# Nanobody substitutions at the surface of an Ig-like domain-containing protein

The target is an Ig-like domain-containing protein from Mycobacteriales.

Target sequence: MRSLTKLAGAAFVGITAATMSIVGAGTASAVDYPAPVPVDPAAFLQGDVAYFSTGAANCSITPAGVVGCDLPGGEYLTQIPFAPVVYDVAIDVPWFPAHPTFGIGGPRGRAGSTPLGGSLSYGGATCYIGFKGSLNCSSMGHSFTVWTPYMTLS

Starting nanobody, numbered sequentially along the chain: QVQLQESGGGLVQTGGSLRLSCKASGRTSGTYAMAWSRQAPGKQREFVASIFWRGGFIYYSGSVKGRFTVSRDNAKETVYLQMNDLKPEDSAVYYCAALTPDGSRPPAETIAYWGRGTQVTVSS

Computed backbone of the complex, before any changes:
């Protein structure tokens, strides 16, 4: 992982503020990470569905903004006691959070799809590779983050 | 397809309790979760709680966690929502939903089959 250090000009006093913005400011060890570079969705299309892969996930995004991933190595859910392991995730219902489907409905992605190296926006959904290689997807007001071996849903 | 019937709504005082029921009938094959949602007048439908058939997962919205409990009785094909410490803000029509994948066009997406709803009114 590469860190970028941003000098906060005359705001040096603000470096220690507890409210360091989501975009962050800091010392050489605490840095703002550059936003993921937008990628062209056309490079990911198979028909009208965008497919991509990461080291941990094989994912799809439909034109309606439905996001789904297969998680073949499994991920522990951080929000449930004893961190149960799940093998898939979807965002497909606007009133319902990101959730596992336990394999019901078949695969959500295709193994060996085009690697995601930046920020992919399609159908109103966005997936990107973030800090330390996390996969972050949002759609319909919901999101998930895969940071192997953990996943956070919302 | 699957048919859902909610019951147990009504008028209750602040701090009171109600227990909602959702009886499922018809084809339930492929359903992976049952969920409760609610809709107050002029507001969007919002997620309340869910119970998954696999993994034993139970998930609550932040606004109801610690006050509401979802459970199921497989023999009766019924899901329950126990609502305690009710507040006026909980007043809404409560809907039960069966979450089922539609895989007719991969990748699958979730289809929700809805009940008719049951009114919950919490008075001051």
């Amino acid at each position: 992982m590469r860190s970028l250090t941003k000098l906060a000009g005359a705001a040096f006093v603000g470096i220690t503020a507890a409210t360091m913005s989501i975009v962050g400011a800091g010392t050489a060890s605490a840095v703002d990470y550059p936003a993921p570079v937008p990628v062209d969705p056309a490079a990911f299309l198979q028909g009208d569905v965008a497919y991509f892969s990461t080291g941990a996930a094989n994912c799809s995004i439909t034109p309606a903004g439905v996001v789904g991933c297969d998680l073949p190595g499994g991920e522990y859910l951080t929000q449930i006691p004893f961190a149960p392991v799940v093998y898939d995730v979807a965002i497909d219902v606007p009133w319902f959070p990101a959730h596992p489907t336990f394999g019901i409905g078949g695969p959500r992605g295709r193994a060996g799809s085009t690697p995601l190296g930046g920020s992919l926006s399609y159908g109103g959904a966005t997936c990107y590779i973030g800090f330390k290689g996390s996969l972050n997807c949002s759609s319909m007001g919901h999101s998930f983050t895969v940071w192997t071996p953990y996943m956070t849903l919302s | 397809q699957v048919q859902l019937q909610e019951s147990g709504g009504g008028l209750v005082q602040t701090g009171g309790s109600l227990r909602l029921s959702c009886k499922a009938s018809g084809r339930t094959s492929g359903t992976y979760a049952m969920a409760w949602s609610r809709q107050a007048p002029g507001k969007q439908r919002e997620f309340v709680a869910s119970i998954f058939w696999r993994g034993g997962f139970i998930y609550y919205s932040g606004s109801v966690k610690g006050r509401f409990t979802v459970s199921r009785d497989n023999a009766k094909e019924t899901v329950y929502l126990q609502m305690n410490d009710l507040k006026p803000e909980d007043s809404a029509v409560y809907y039960c939903a069966a979450l089922t994948p539609d895989g007719s066009r991969p990748p699958a997406e979730t289809i929700a089959y809805w009940g008719r709803g049951t009114q919950v009114t919490v008075s001051s």

All structures and binding outcomes described here are computational predictions rather than measurements.

## The CDR2 and CDR3 contacts

The first candidate combines G30D, R54S and P107F, and its predicted affinity decreases sharply relative to the starting design, which serves as the reference. In the reference, binder G30 in CDR1 grazes target I104, and binder R54 in CDR2 lies against target F102 and hydrogen-bonds to its backbone. Binder P107 in CDR3 rests on target V49 and the strand residues S60 and T62. The candidate yields no reliable model of the complex. A phenylalanine may be too large for the proline's site, but no single substitution can be blamed.

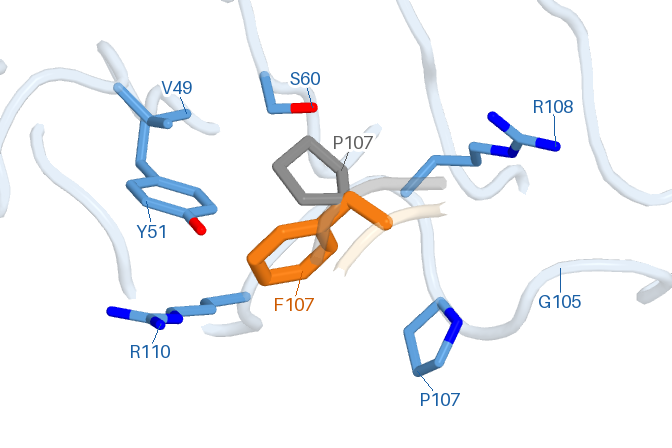
P107F beside target V49, Y51 and S60, with the old side chain in gray, the new one in orange and the target's residues in blue. Here and below, any dashes link polar atoms that lie close in one sampled model; the discussion ignores those that don't recur across predictions.

The R54M variant's predicted affinity is maintained. Methionine gives up the hydrogen bond to the backbone of target F102 but still lies against that residue. The pose shifts, and binder F52 gains contact with target P100. Nonpolar contact appears sufficient at position 54, although the rearrangement may offset some loss. The reference is unchanged.

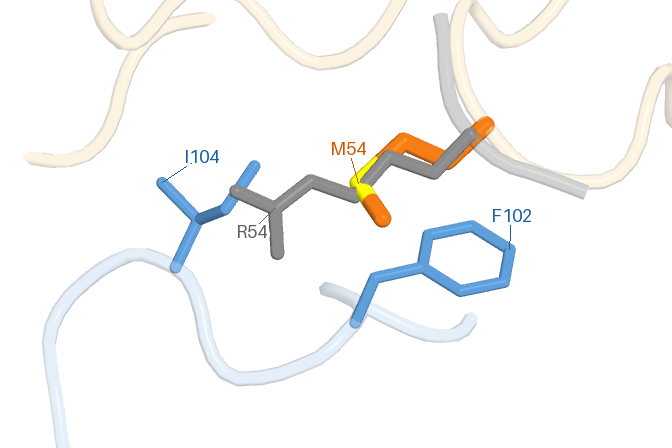
R54M beside target F102 and I104.

Together, F57W, Y59F and T110I amount to a downgrade in predicted binding. In a shifted pose, the larger W57 of CDR2 keeps target L77, F102 and their neighbourhood, but exchanges target I80 and P100 for P84 and V86. Binder residue 59 moves from target P97 to L77 and I80. In CDR3, isoleucine at 110 still touches target D92 but loses the threonine's hydrogen bonds to it and its contact with target V93. Binder Y32 gains a hydrogen bond to D92, while binder E109 leaves target V66. Placing a hydrocarbon against a carboxylate is a plausible cost, though it cannot be separated from the CDR2 changes.

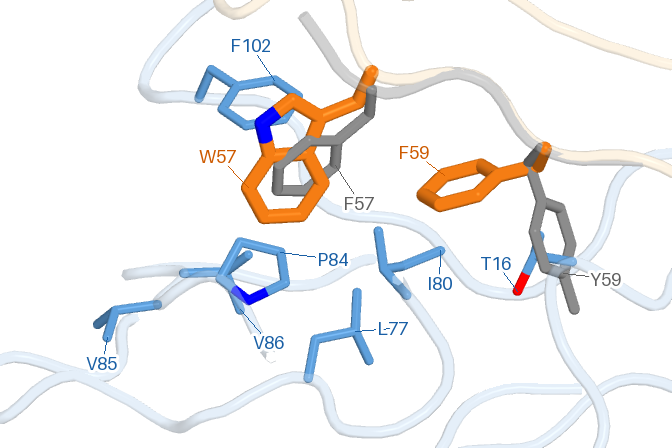
F57W and Y59F near target L77, I80, P84, V86 and F102, with the old binder laid onto the new pose.

A108G renders the binder less adherent to the target in the model. Binder A108, in CDR3, lies against target G105 and forms a backbone hydrogen bond with target R108. Glycine preserves the bond but loses the contact with G105. Even a methyl group therefore seems to matter here, either by filling space against the target loop or by limiting the flexibility of CDR3.

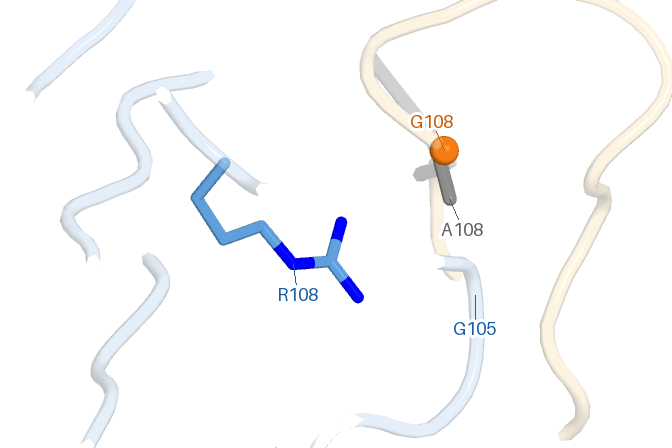
A108G beside target G105 and R108.

The predicted effect of F52H with T110N is unfavorable. Histidine at CDR2 position 52 touches the same target residues as phenylalanine, namely F96, H99 and F102, but brings a more polar ring into these aromatic surroundings. Binder N110 hydrogen-bonds to target D92, yet loses the backbone bond to it and the contact with target V93. New hydrogen bonds from binder Y32 to D92 and from binder E109 to target T62 do not rescue the candidate. Either substitution could be responsible.

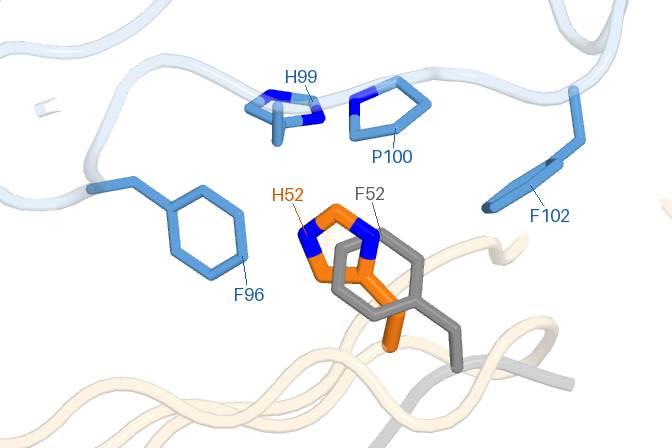
F52H among target F96, H99, P100 and F102.

Following R105K, modelled affinity stays level with the reference. Binder R105, in CDR3, forms a salt bridge with target D48, whereas the lysine makes no persistent contact with the target. Elsewhere, binder F52 gains target P100, and binder Y59 gains target I80 and L153. The salt bridge appears dispensable, perhaps because water competes for these charges or because the new contacts compensate. The substitution is not carried forward.

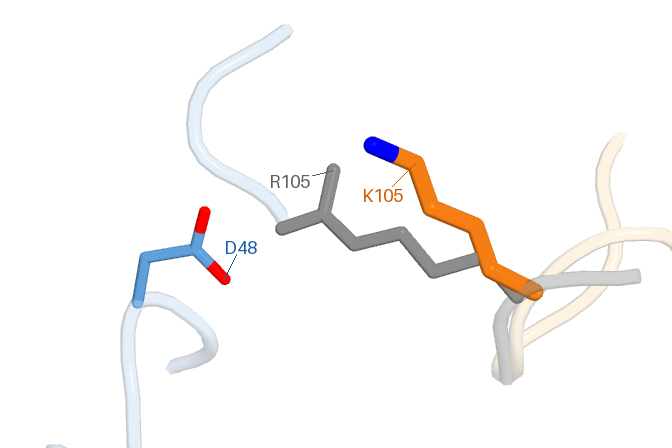
R105K near target D48.

The variant carrying A35G, Y59T and P107H has a much lower predicted affinity. In the reference, binder A35 in CDR1 touches target W95 and F96, binder Y59 touches target P97, and binder P107 sits on target V49, S60 and T62. The substitutions remove nonpolar surface from the first two sites and put a larger, polar ring in the third. No dependable pose emerges, so their individual effects are unknown. The starting design remains the reference.

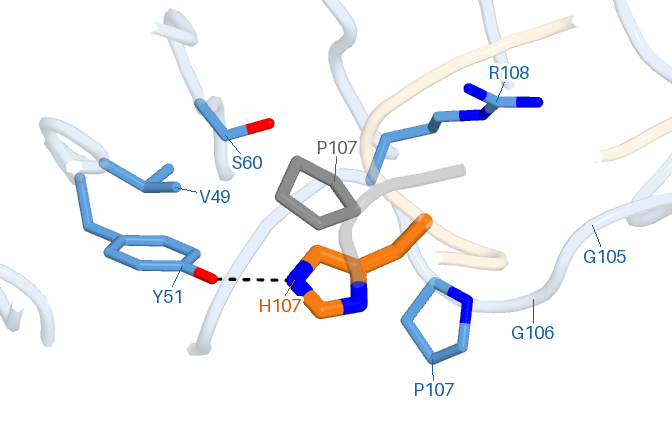
P107H beside target V49, Y51 and S60.

## CDR1 position 32 and the surrounding loops

Y32F is an upgrade to predicted binding. Binder Y32, in CDR1, lies against target H99, T101 and I104. Phenylalanine keeps H99 and I104, while binder Y59 gains contact with target I80. The tyrosine hydroxyl makes no hydrogen bond to the target in the reference, so removing it may spare the cost of taking an unpaired polar group out of water while preserving the useful ring. This candidate becomes the reference.

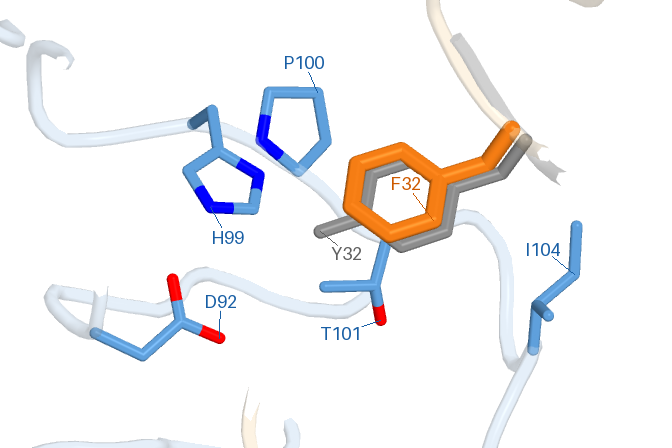
Y32F near target D92, H99, T101 and I104.

P107R weakens the binder's modelled hold on the target. The arginine forms a hydrogen bond to target S60, but the proline's close fit against target V49, S60 and T62 is lost. This strand surface seems to suit a compact, nonpolar residue better than a long, charged one, and proline may also help to shape CDR3. Such a preference is consistent with the earlier candidates carrying phenylalanine or histidine here, although both contain other changes.

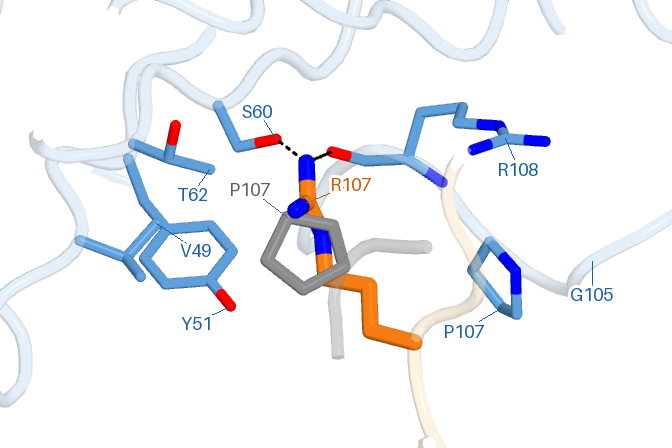
P107R beside target V49, S60 and T62.

The computed effect of F32D on binding is strongly unfavorable. Aspartate still touches target I104 but no longer reaches H99. The disturbance spreads: binder S37 loses target W95, binder F57 loses target P84, and binder T110 loses its backbone hydrogen bond to target D92, although binder E109 gains a hydrogen bond to target T62. A short, charged side chain is probably a poor occupant of a site that accommodates a nonpolar ring, and the acidic D92 nearby may add repulsion.

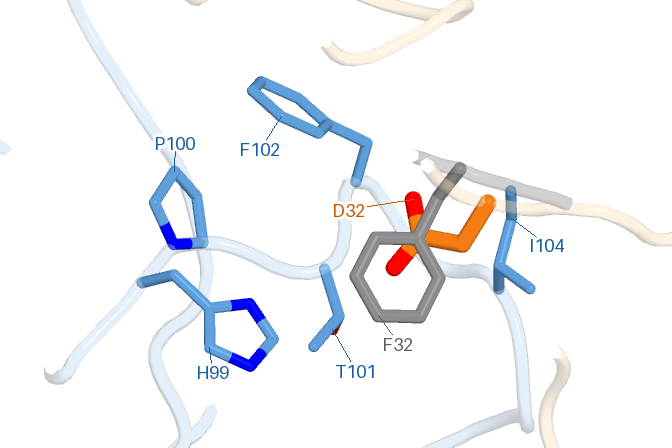
F32D near target H99, T101 and I104.

With L99Q, R105K and T110G, all in CDR3, predicted affinity falls far below that of the reference, and the model cannot place the binder with confidence. Glutamine puts a polar amide where binder L99 meets target W95 and F96. Glycine removes the side chain with which binder T110 engages target D92 and V93, and lysine replaces the arginine that pairs with target D48. Because R105K alone was tolerated in the starting design, the other two are the likelier causes.

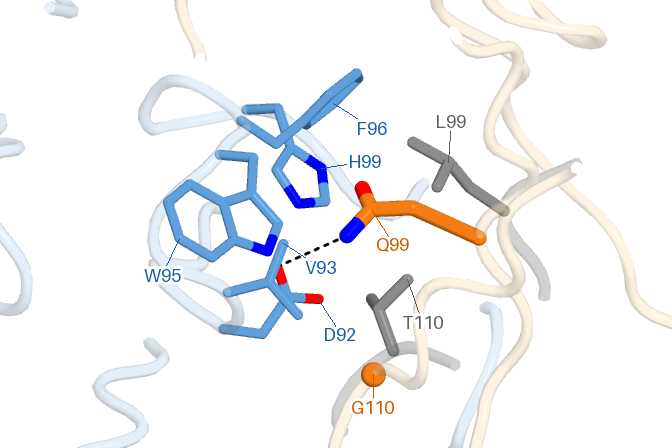
L99Q and T110G near target D92, V93, W95 and F96.

The I58T variant is predicted to retain about the same affinity. This CDR2 residue only brushes target I80, whether it is isoleucine or threonine, and binder F32 picks up contact with target T101. Position 58 appears to contribute little to the interface, which would explain its tolerance of a polar side chain. The Y32F design remains the reference.

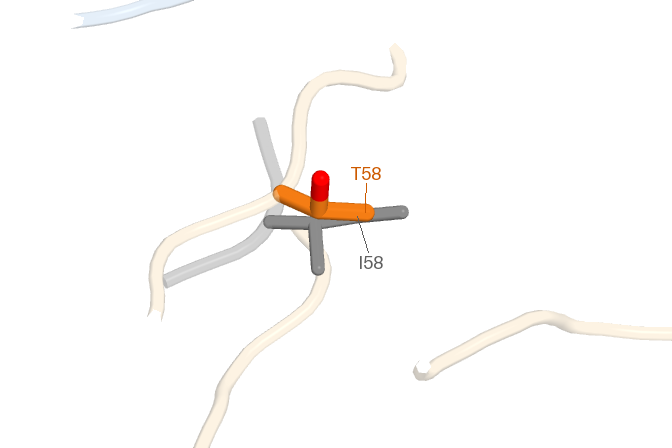
I58T, with no target residue close enough to be drawn.

## CDR3 and the aromatic face of CDR2

P101A with A108P makes the binder more adherent to the target in the model. Binder A101 keeps target I104 but gives up target G105. Binder P108 lies against both G105 and target R108, in place of the alanine's contact with G105 and backbone hydrogen bond to R108. Binder F32 gains target T101, while binder E109 loses target V66 and binder T110 loses its backbone bond to target D92. Proline may fill and stiffen position 108 where glycine did the opposite, but the gain can only be assigned to the pair. Both substitutions enter the reference.

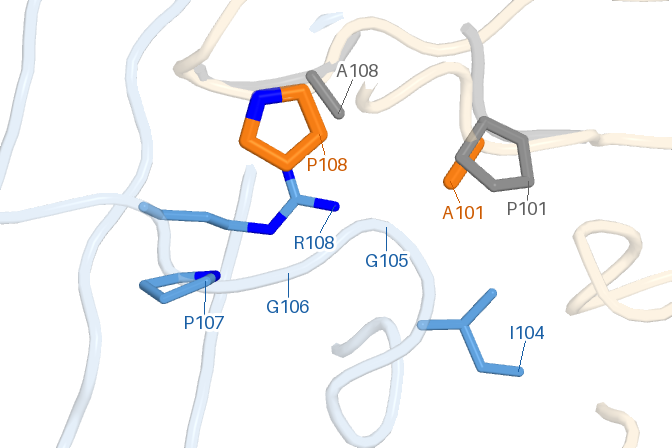
A108P and P101A along target I104, G105 and R108.

The combination of F32R, F52M and R54M has an unfavorable predicted effect. Binder R32 forms a salt bridge with target D92 and a hydrogen bond to target H99 while retaining target T101 and I104, but it also brings its positive charge close to target R108. Binder M52 keeps target F96, H99 and F102, and binder M54 keeps F102. Binder P107 loses target T62, and binder T110 shifts its side-chain packing from target V93 to D92. Since R54M alone was neutral earlier, charge repulsion or the loss of the aromatic rings is the more probable explanation.

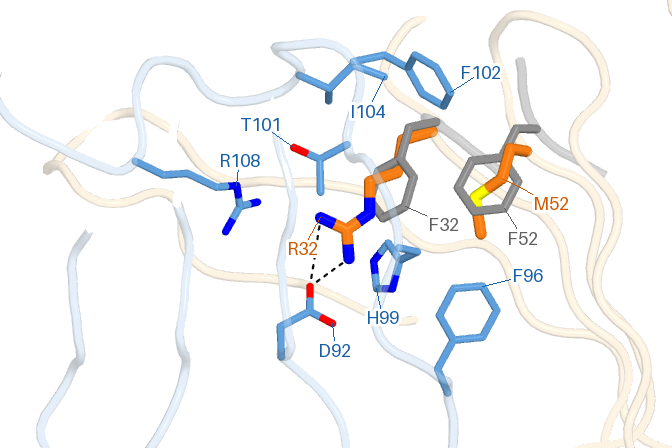
F32R and F52M among target D92, F96, H99, F102 and R108.

Predicted affinity decreases greatly after S50H and F57I, both in CDR2. Histidine touches target F96 as the serine does, but needs much more room. Isoleucine at 57 keeps target I80 and F102 and reaches P84, while losing L77 and P100. Binder F47, in the framework, also loses target W95. Crowding near F96 and poorer coverage of the hydrophobic patch around L77 could each contribute.

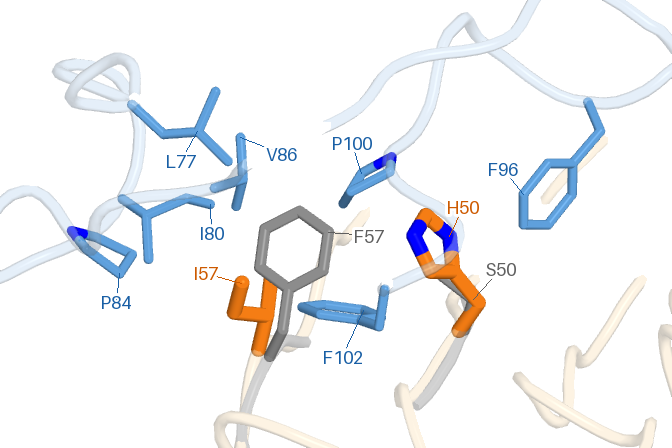
F57I and S50H near target L77, I80, F96, P100 and F102.

The variant with S29P and F52V has a lower predicted affinity. Binder residue 29, in CDR1, is only marginally in contact with target I104 before and after. Valine at 52 retains target F96 and F102 but falls short of H99. An effect of proline on the shape of CDR1 cannot be excluded. Still, histidine, methionine and valine at 52 all occur in poorer candidates, which suggests that phenylalanine suits this aromatic cluster.

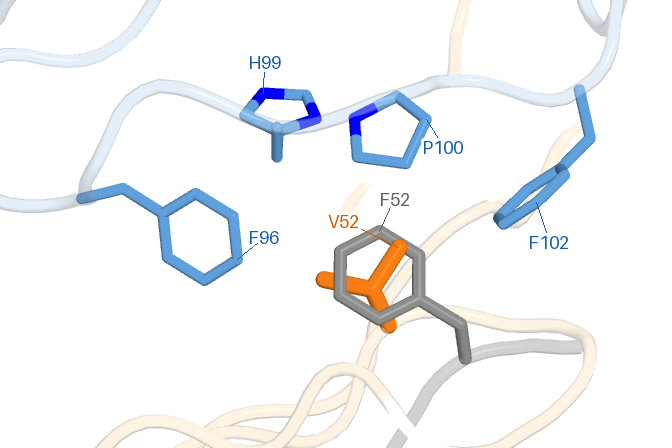
F52V among target F96, H99 and F102.

Y59F, G103S and A112V together represent an upgrade in predicted binding. Binder F59 leaves target P97 for the hydrophobic I80. In CDR3, serine at 103 turns a glancing approach to target G105 into a firm contact, and valine at 112 settles against target V93 and W95, where alanine scarcely reached W95. Binder F57 loses target P100. Modest additions of bulk appear to close gaps, but no substitution is isolated, and Y59F also appears in an earlier, poorer candidate. All three are carried forward.

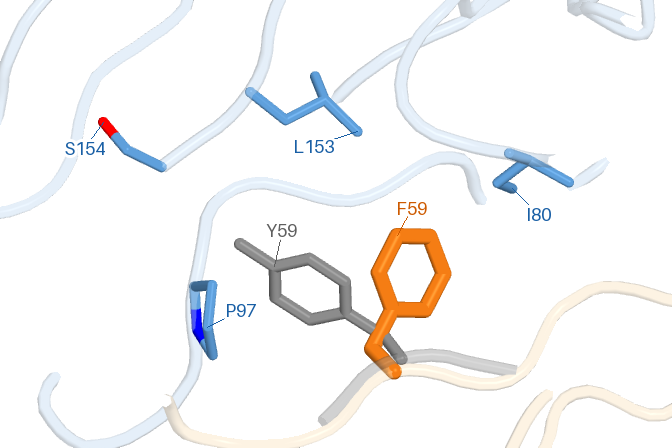
Y59F near target I80, P97 and L153.

## The interface as a whole

The best design carries Y32F, Y59F, P101A, G103S, A108P and A112V. It is predicted to bind far better than the starting nanobody, and its interface is modelled with confidence.

Final sequence: QVQLQESGGGLVQTGGSLRLSCKASGRTSGTFAMAWSRQAPGKQREFVASIFWRGGFIFYSGSVKGRFTVSRDNAKETVYLQMNDLKPEDSAVYYCAALTADSSRPPPETIVYWGRGTQVTVSS

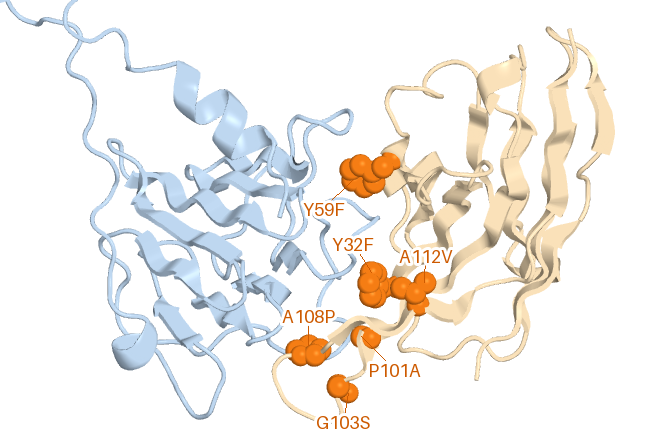
The final complex, with the target in pale blue, the binder in pale orange and the side chains that differ from the start as orange spheres.

The predictions favor a largely nonpolar surface wrapped around the target's loops. Target W95 and F96 are enclosed by binder A35, S37, F47, S50, A97, L99, V112 and W114, a mixture of small residues that leave room and hydrophobic residues that cover the rings. Binder F32 suits target H99, T101 and I104, and is preferred to tyrosine and especially aspartate. Phenylalanines at binder positions 52, 57 and 59 span target F96, F102 and the patch around L77 and I80, although the evidence for each comes from combined substitutions.

In CDR3, the predictions favor proline at binder position 107 against target V49, S60 and T62, and a compact side chain such as proline at 108 against target G105. Binder T110 is worth retaining for its hydrogen bond to target D92 and its contact with V93. Binder positions 54, 58 and 105 tolerate the single replacements tried. The changes to avoid are charge at 32, large side chains at 107 and glycine at 108, and, less certainly, bulk at 50 or polarity at 99. Against this target, a new hydrogen bond or salt bridge is not predicted to repay the loss of a close nonpolar fit.